Student: The target is an HTH marR-type domain-containing protein.

Target sequence: MTIPRFDELIHPSTRLTLVSTLAAVEWAEFAALRDRLEMSDSALSKQLSTLEEAGYVLSERRSNGRRRTVRVRLTDDGRAAFDGHVAALQAILEAARAPISVDD

Starting nanobody sequence: QVQLVESGGGLVQAGGSLRLSCAVSGRTSGTTIMGWFRQAPGKEREFVATIIEPIGIILYADSVKGRFTISRDTAKNMVFLQMNSLKIEDTALYYCAVLVEIPGPSPDDFELEFYWGQGTQVTVSS

Backbone model:
Amino acid sequence: MTIPRFDELIHPSTRLTLVSTLAAVEWAEFAALRDRLEMSDSALSKQLSTLEEAGYVLSERRSNGRRRTVRVRLTDDGRAAFDGHVAALQAILEAARAPISVDD
Amino acid sequence: QVQLVESGGGLVQAGGSLRLSCAVSGRTSGTTIMGWFRQAPGKEREFVATIIEPIGIILYADSVKGRFTISRDTAKNMVFLQMNSLKIEDTALYYCAVLVEIPGPSPDDFELEFYWGQGTQVTVSS
Repeated sequence: MTIPRFDELIHPSTRLTLVSTLAAVEWAEFAALRDRLEMSDSALSKQLSTLEEAGYVLSERRSNGRRRTVRVRLTDDGRAAFDGHVAALQAILEAARAPISVDD
Repeated sequence: QVQLVESGGGLVQAGGSLRLSCAVSGRTSGTTIMGWFRQAPGKEREFVATIIEPIGIILYADSVKGRFTISRDTAKNMVFLQMNSLKIEDTALYYCAVLVEIPGPSPDDFELEFYWGQGTQVTVSS
């Protein structure tokens, strides 16, 4: 059961795309996420920092012997916020059934 | 800015199928919600189906779930509504709509604005 809650942090298209991509997987490698979203390292890092500060994502540094990688996941709070935001968009659409002029 | 032209309406028997098309012209950037609304005679306009771009999430009204399918041709900037198993109560003027975010007073502010087509009539006979 999802309670609608418009989320101004998630709504901008870059962050909405990022959060929806993370919602589709358990973890995403930073490089894969960057490449899929066609972002620079710095742009993605900035977006992730904003979401991390809100508690919506978690980054984990990993070492596989010689390589250090970063993986990212949506937290439970982030998923709840995303689901609530989608529900809020649907509620806005349902409210748009208010009459408009058809005489144009 | 944004203009919408619907087509594909007509008269169809109950149980039949119809496919609506909407050509979207003008710029749609940022988060946009595209889709279909309908207005039956003497009733208020109601939501039917939408796609939330760029993420592709699809929402349906309960009354049409399982019977209607919304889809998009992003290259041609078109949105479609495939209507199957039509019922008499589906008779309505069907509107294509786009909800777009527009810049607000400050860099992090957004406002939402609706754009509507003129509608295409769907009439379902017994």

Tutor: All structures and binding outcomes here come from computation rather than measurement.

Student: Numbering sequentially along each chain, the first candidate is Ile57→Ser + Leu112→Phe. In the binder's CDR2 loop, Ile57 rests on target Phe82 and Val86, while Leu112 in CDR3 grazes target Phe6, His11 and Ile92. Is the prediction better, worse or a tie?

Tutor: Worse, and no reliable binding arrangement emerges. Serine may give up useful hydrophobic contact, or phenylalanine may crowd its neighbours, but the two effects cannot be separated. The starting design remains the parent sequence.

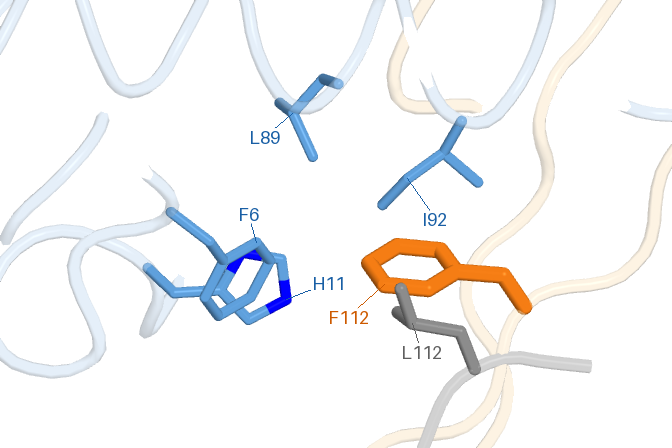
Leu112→Phe is shown with the old side chain in gray, the new one in orange, and target Phe6, His11, Leu89 and Ile92 in blue. Only one of the repeated predictions is pictured each time, with dashes for its possible hydrogen bonds; some don't hold up in repeat predictions, and the text doesn't count them.

Student: Next is Met34→Ile + Ile57→Met. Met34 in CDR1 has no consistent target contact, and Ile57 meets target Phe82 and Val86. Is this candidate expected to outperform the parent sequence?

Tutor: Yes, and it becomes the new parent sequence. Met57 keeps the same partners, and Ile34 still has no steady one. Binder Thr32 gains target Leu89 as Ile33 loses it, Pro54 gains target Leu16, and Thr31 loses its hydrogen bond and packing with target His11. Flexible methionine may fit the hydrophobic patch more comfortably, though neither substitution can take sole credit.

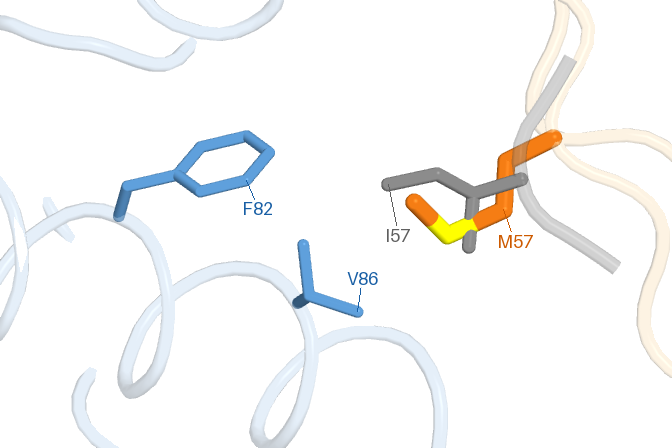
Ile57→Met is shown beside target Phe82 and Val86.

Student: Ile55 in CDR2 lies against target Leu16, Ser20 and Phe82. Does Ile55→Thr gain or lose predicted affinity?

Tutor: It loses affinity in the prediction, and the binder's placement becomes uncertain. Threonine is branched like isoleucine but is smaller and carries a hydroxyl, which probably suits the greasy leucine and phenylalanine surfaces less well.

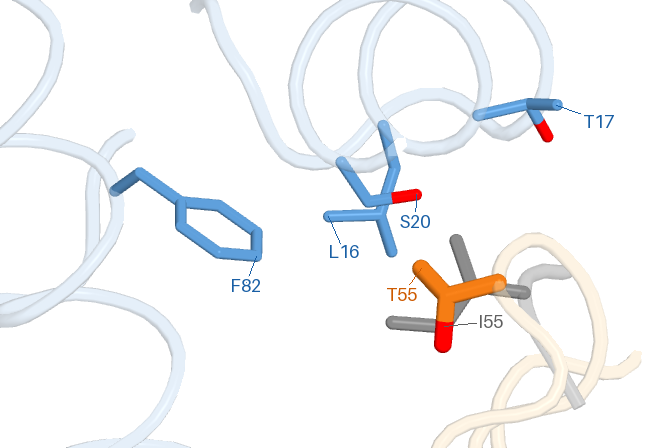
Ile55→Thr is shown among target Leu16, Thr17, Ser20 and Phe82.

Student: Pro54, also in CDR2, touches target Ser13 and Leu16, and its backbone hydrogen-bonds to target Thr17. Would Pro54→Tyr be worth keeping?

Tutor: No, predicted binding declines. Tyr54 retains only target Ser13, without the hydrogen bond. Elsewhere, binder Ile33 gains target Leu89 as Ile52 loses it, and Phe47 gains target Gln90. Proline's rigid ring may hold the loop in a shape that fits the target helix.

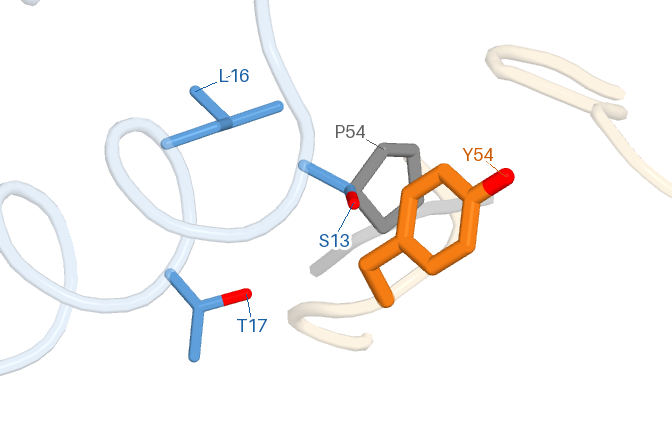
Pro54→Tyr is shown near target Ser13, Leu16 and Thr17.

Student: Ile55→Val changes the residue lying against target Leu16, Ser20 and Phe82 again. How would you tag it against the parent sequence: better, worse or tie?

Tutor: Worse by a large predicted margin, with no dependable model of the complex. Valine is still hydrophobic and only one carbon smaller, which suggests that this site needs isoleucine's reach as well as its nonpolar character.

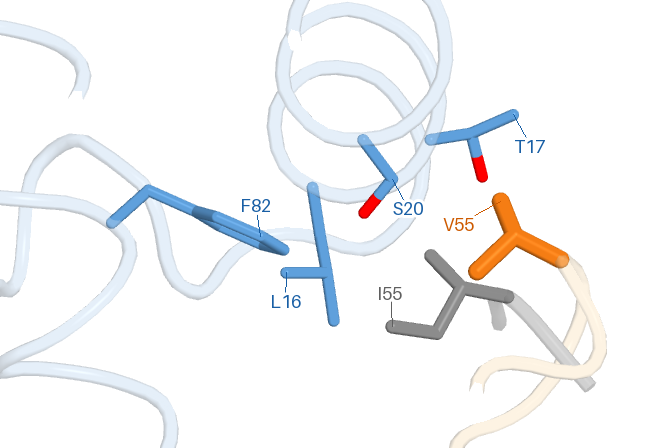
Ile55→Val is shown with target Leu16, Thr17, Ser20 and Phe82.

Student: Leu99 in CDR3 only brushes target Ile92. Is it correct to expect Leu99→Tyr to outperform the parent sequence?

Tutor: No, it is computed to underperform badly, and it finds no convincing position on the target. So faint a contact does not explain so large a loss. Perhaps the bulky ring disturbs the packing of the binder's own loop.

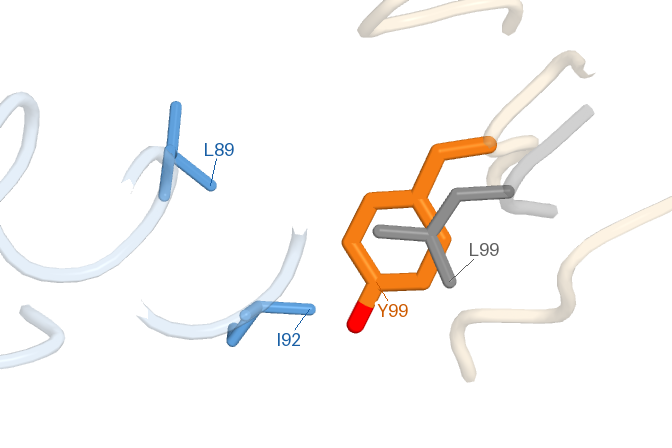
Leu99→Tyr is shown near target Leu89 and Ile92.

Student: What happens to predicted affinity with Ile55→Ser, where the isoleucine contacts target Leu16, Ser20 and Phe82?

Tutor: Predicted affinity falls sharply, and the new contacts cannot be assigned reliably. Small, polar serine probably leaves the hydrophobic patch uncovered. Threonine, valine and serine all shorten this side chain, though size alone does not explain why threonine costs the least.

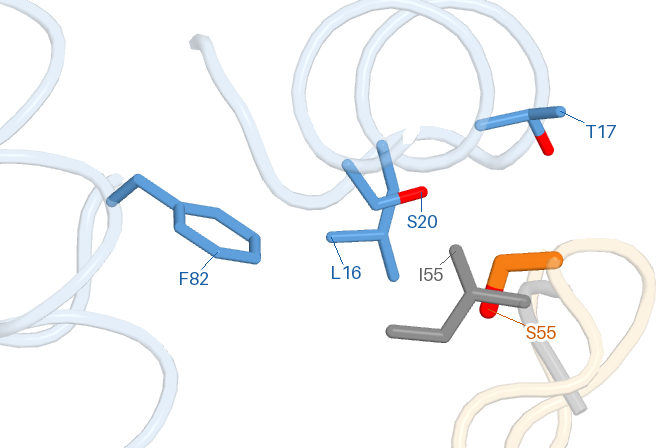
Ile55→Ser is shown alongside target Leu16, Thr17, Ser20 and Phe82.

Student: Consider Pro54→Gly + Phe114→Leu. Pro54 engages target Ser13, Leu16 and Thr17, and Phe114 in CDR3 sits on target Ile92 and Ala96. Would this pair be worth adopting?

Tutor: No, modelled binding declines greatly, leaving no trustworthy arrangement to inspect. Glycine may loosen a loop that proline restrains, and leucine offers the target helix less surface than phenylalanine does. Either or both could be responsible.

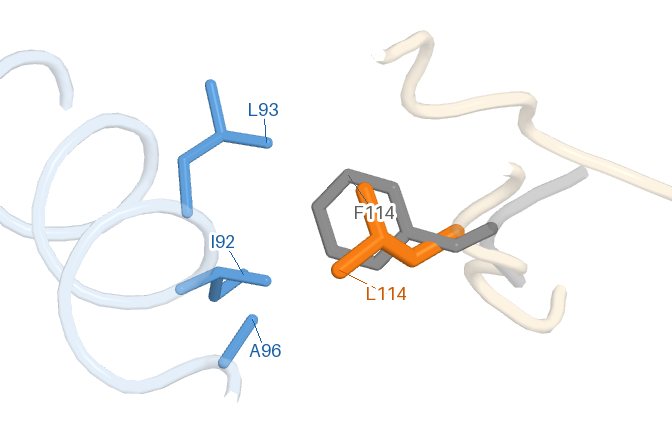
Phe114→Leu is shown beside target Ile92, Leu93 and Ala96.

Student: Leu99→Asn replaces the leucine that lightly touches target Ile92. Better, worse or tie?

Tutor: Worse, according to the prediction. The binder shifts, and Asn99 meets target Leu93. Binder Thr31 hydrogen-bonds to the backbone of target His11 and contacts both His11 and Leu16, while binder Thr32 leaves target Leu89. Added contacts evidently do not guarantee improvement. Since tyrosine also does poorly here, a moderately sized nonpolar residue may be what supports this loop.

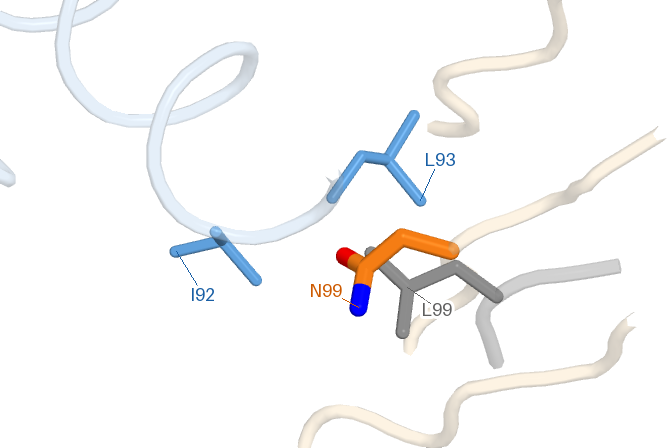
Leu99→Asn is shown near target Ile92 and Leu93.

Student: Phe110 in CDR3 leans on target Phe6 and His11. Does Phe110→Trp outperform the parent sequence?

Tutor: No, it is predicted to underperform, and its position on the target is unresolved. Tryptophan keeps the aromatic character, but its double ring may be too large for the space beside this target loop.

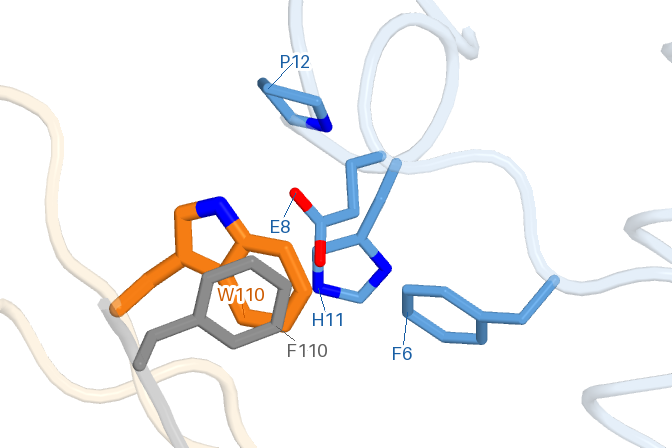
Phe110→Trp is shown with target Phe6, Glu8, His11 and Pro12.

Student: The binder's Met57 covers target Phe82 and Val86. Is Met57→Tyr expected to gain or lose affinity?

Tutor: It is expected to lose affinity. Tyr57 keeps target Val86 but no longer meets Phe82. Binder Pro54 also loses target Leu16, while Phe47 gains target Gln90 and Ile55 gains target Thr17. A rigid ring with a polar tip probably follows this patch less closely than methionine's pliable chain.

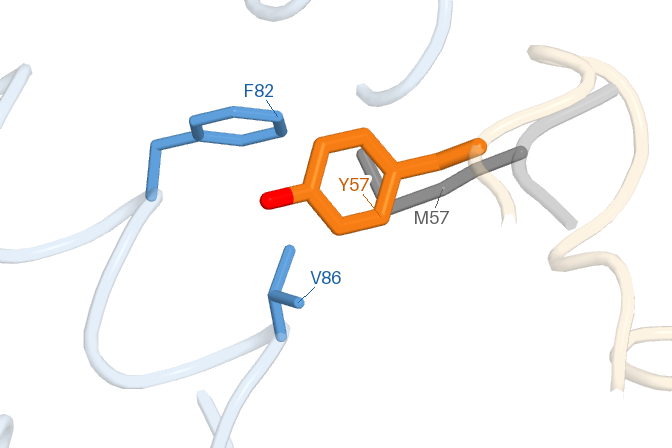
Met57→Tyr is shown against target Phe82 and Val86.

Student: Would Phe110→Leu be worth keeping? It replaces the ring that touches target Phe6 and His11.

Tutor: Yes, predicted binding improves, so it joins the parent sequence. Leu110 retains only target His11. Binder Thr31 now touches that histidine and hydrogen-bonds to the backbone of target His11 and Ser13. Meanwhile, binder Thr32, Pro54 and Ile55 lose target Leu89, Leu16 and Phe82, respectively. Taken with the tryptophan result, this suggests that less bulk at position 110 lets the binder settle more favourably against the target loop.

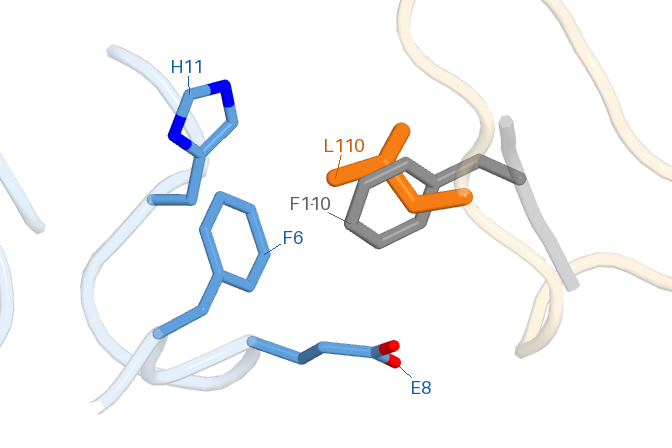
Phe110→Leu is shown beside target Phe6, Glu8 and His11.

Student: Next comes Thr50→Ile + Pro54→Tyr, both in CDR2. Thr50 contacts target Leu93, and Pro54 now touches target Ser13. Is that better, worse or a tie?

Tutor: Far worse in the prediction, with no well-defined complex. Tyrosine at position 54 is unfavourable alone in the earlier parent sequence, so it probably contributes. Isoleucine might add crowding near target Leu93, but its effect is not isolated.

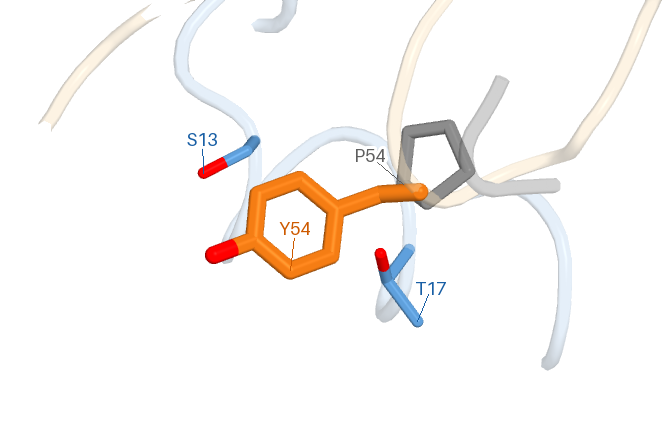
Pro54→Tyr is shown with target Ser13 and Thr17.

Student: In Thr50→Pro + Ile55→Lys, the outgoing threonine touches target Leu93, and the isoleucine now touches target Leu16, Thr17 and Ser20. Would it be correct to say this beats the parent sequence?

Tutor: No, its computed performance is much poorer, and the binder cannot be placed with confidence. Proline could distort the strand leading into the loop, while lysine brings a charge to a site that seems to prefer hydrocarbon. Their shares of the loss are unknown.

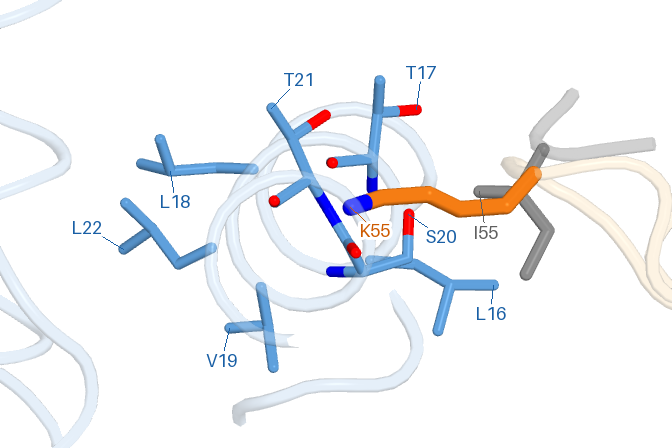
Ile55→Lys is shown with the variant laid onto the earlier design's pose, near target Leu16, Thr17, Ser20 and their neighbours.

Student: Ile33 in CDR1 rests against target Leu89 and Leu93. Does Ile33→Leu raise or lower predicted affinity?

Tutor: It raises predicted affinity substantially and is carried into the parent sequence. Leu33 touches the same leucines, while binder Leu110 gains target Phe6 and Glu8, and binder Leu112 gains target His11. Leucine has the same atoms as isoleucine but branches farther from the backbone. That shape may fit the helix better and help CDR3 seat itself.

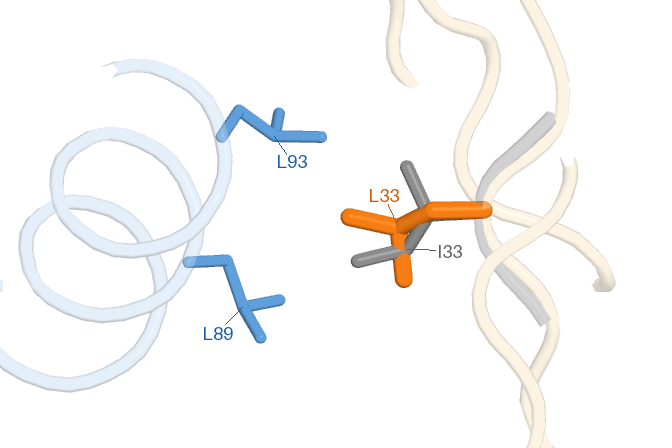
Ile33→Leu is shown against target Leu89 and Leu93.

Student: Gly30 in CDR1 skims target Ser13, and Thr50 still meets target Leu93. If Gly30→Tyr + Thr50→Tyr were adopted, would it be worth keeping?

Tutor: No, computed binding drops steeply. Tyr30 finds no lasting partner, and Tyr50 stays on target Leu93. Binder Glu101 gains a hydrogen bond to target His11, but Leu110 loses target Glu8 and Leu112 loses target His11. Extra bulk or the loss of glycine's backbone freedom may disturb the fit, although neither substitution is tested alone.

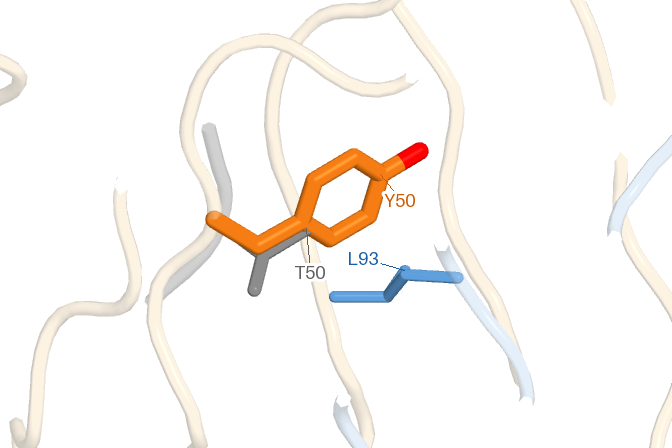
Thr50→Tyr is shown beside target Leu93.

Student: Take Thr31→Asn + Thr50→Phe. Thr31 in CDR1 hydrogen-bonds to the backbone of target His11 and Ser13 and contacts target His11 and Leu16, while Thr50 touches target Leu93. Better, worse or tie?

Tutor: The prediction is worse. Asn31 keeps its bond and packing with target His11 but loses Ser13 and Leu16, and Phe50 remains on target Leu93. Binder Ile52 gains target Leu89, and Glu101 hydrogen-bonds to target His11 as Leu112 leaves it. Asparagine may not reproduce threonine's compact pairing of hydroxyl and methyl, but the ring at position 50 could equally be responsible.

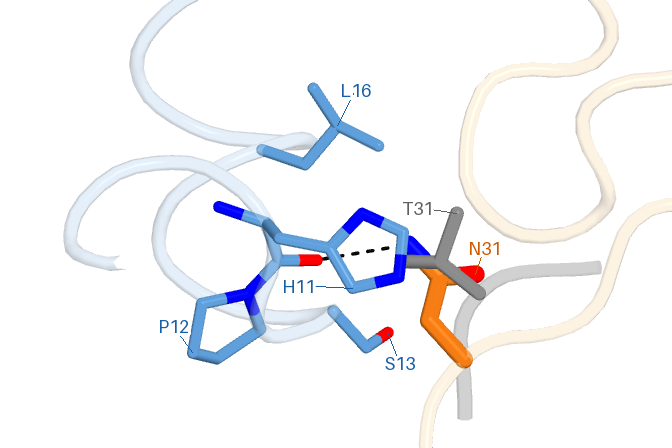
Thr31→Asn is shown with target His11, Pro12, Ser13 and Leu16.

Student: Which design comes out best overall?

Tutor: The one carrying Ile33→Leu + Met34→Ile + Ile57→Met + Phe110→Leu. It is predicted to bind far better than the starting nanobody, and its interface is modelled with confidence.

Its sequence is: QVQLVESGGGLVQAGGSLRLSCAVSGRTSGTTLIGWFRQAPGKEREFVATIIEPIGMILYADSVKGRFTISRDTAKNMVFLQMNSLKIEDTALYYCAVLVEIPGPSPDDLELEFYWGQGTQVTVSS

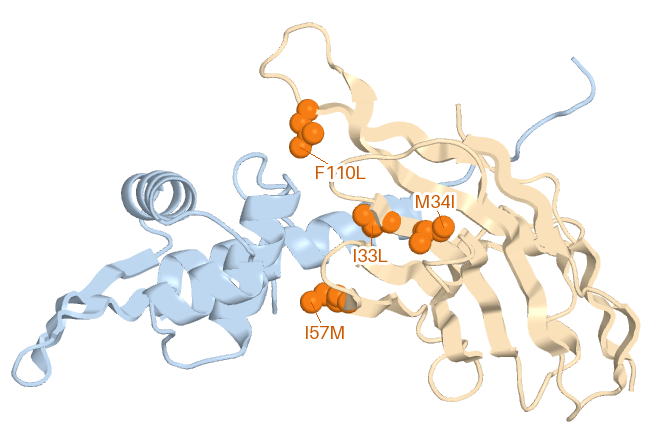
The whole final complex is shown with the target in pale blue, the binder in pale orange, and the side chains that differ from the start as orange spheres.

Student: What does this target want from a binder?

Tutor: The predictions favour a closely fitted, mostly hydrophobic surface. The target stretch bearing Leu89, Ile92, Leu93 and Ala96 is covered by binder Leu33, Thr50 and Phe114, together with framework Phe37 and Phe47. Shape matters there, with leucine strongly preferred to isoleucine at position 33. Binder position 55 favours isoleucine's full length against target Leu16 and Ser20, and position 57 favours flexible methionine over tyrosine against target Phe82 and Val86.

Around target His11, the preferred design places leucines at binder positions 110 and 112, while Thr31 supplies hydrogen bonds to the target backbone. Binder Pro54 and Leu99 are worth preserving, possibly because they support loop shape.

The predictions argue against shortening position 55 or making it polar, putting tyrosine or asparagine at 99, and introducing large rings at 54, 57 or 110. Keeping Thr50 is the cautious choice, since every candidate that replaces it fares worse, though always alongside another substitution.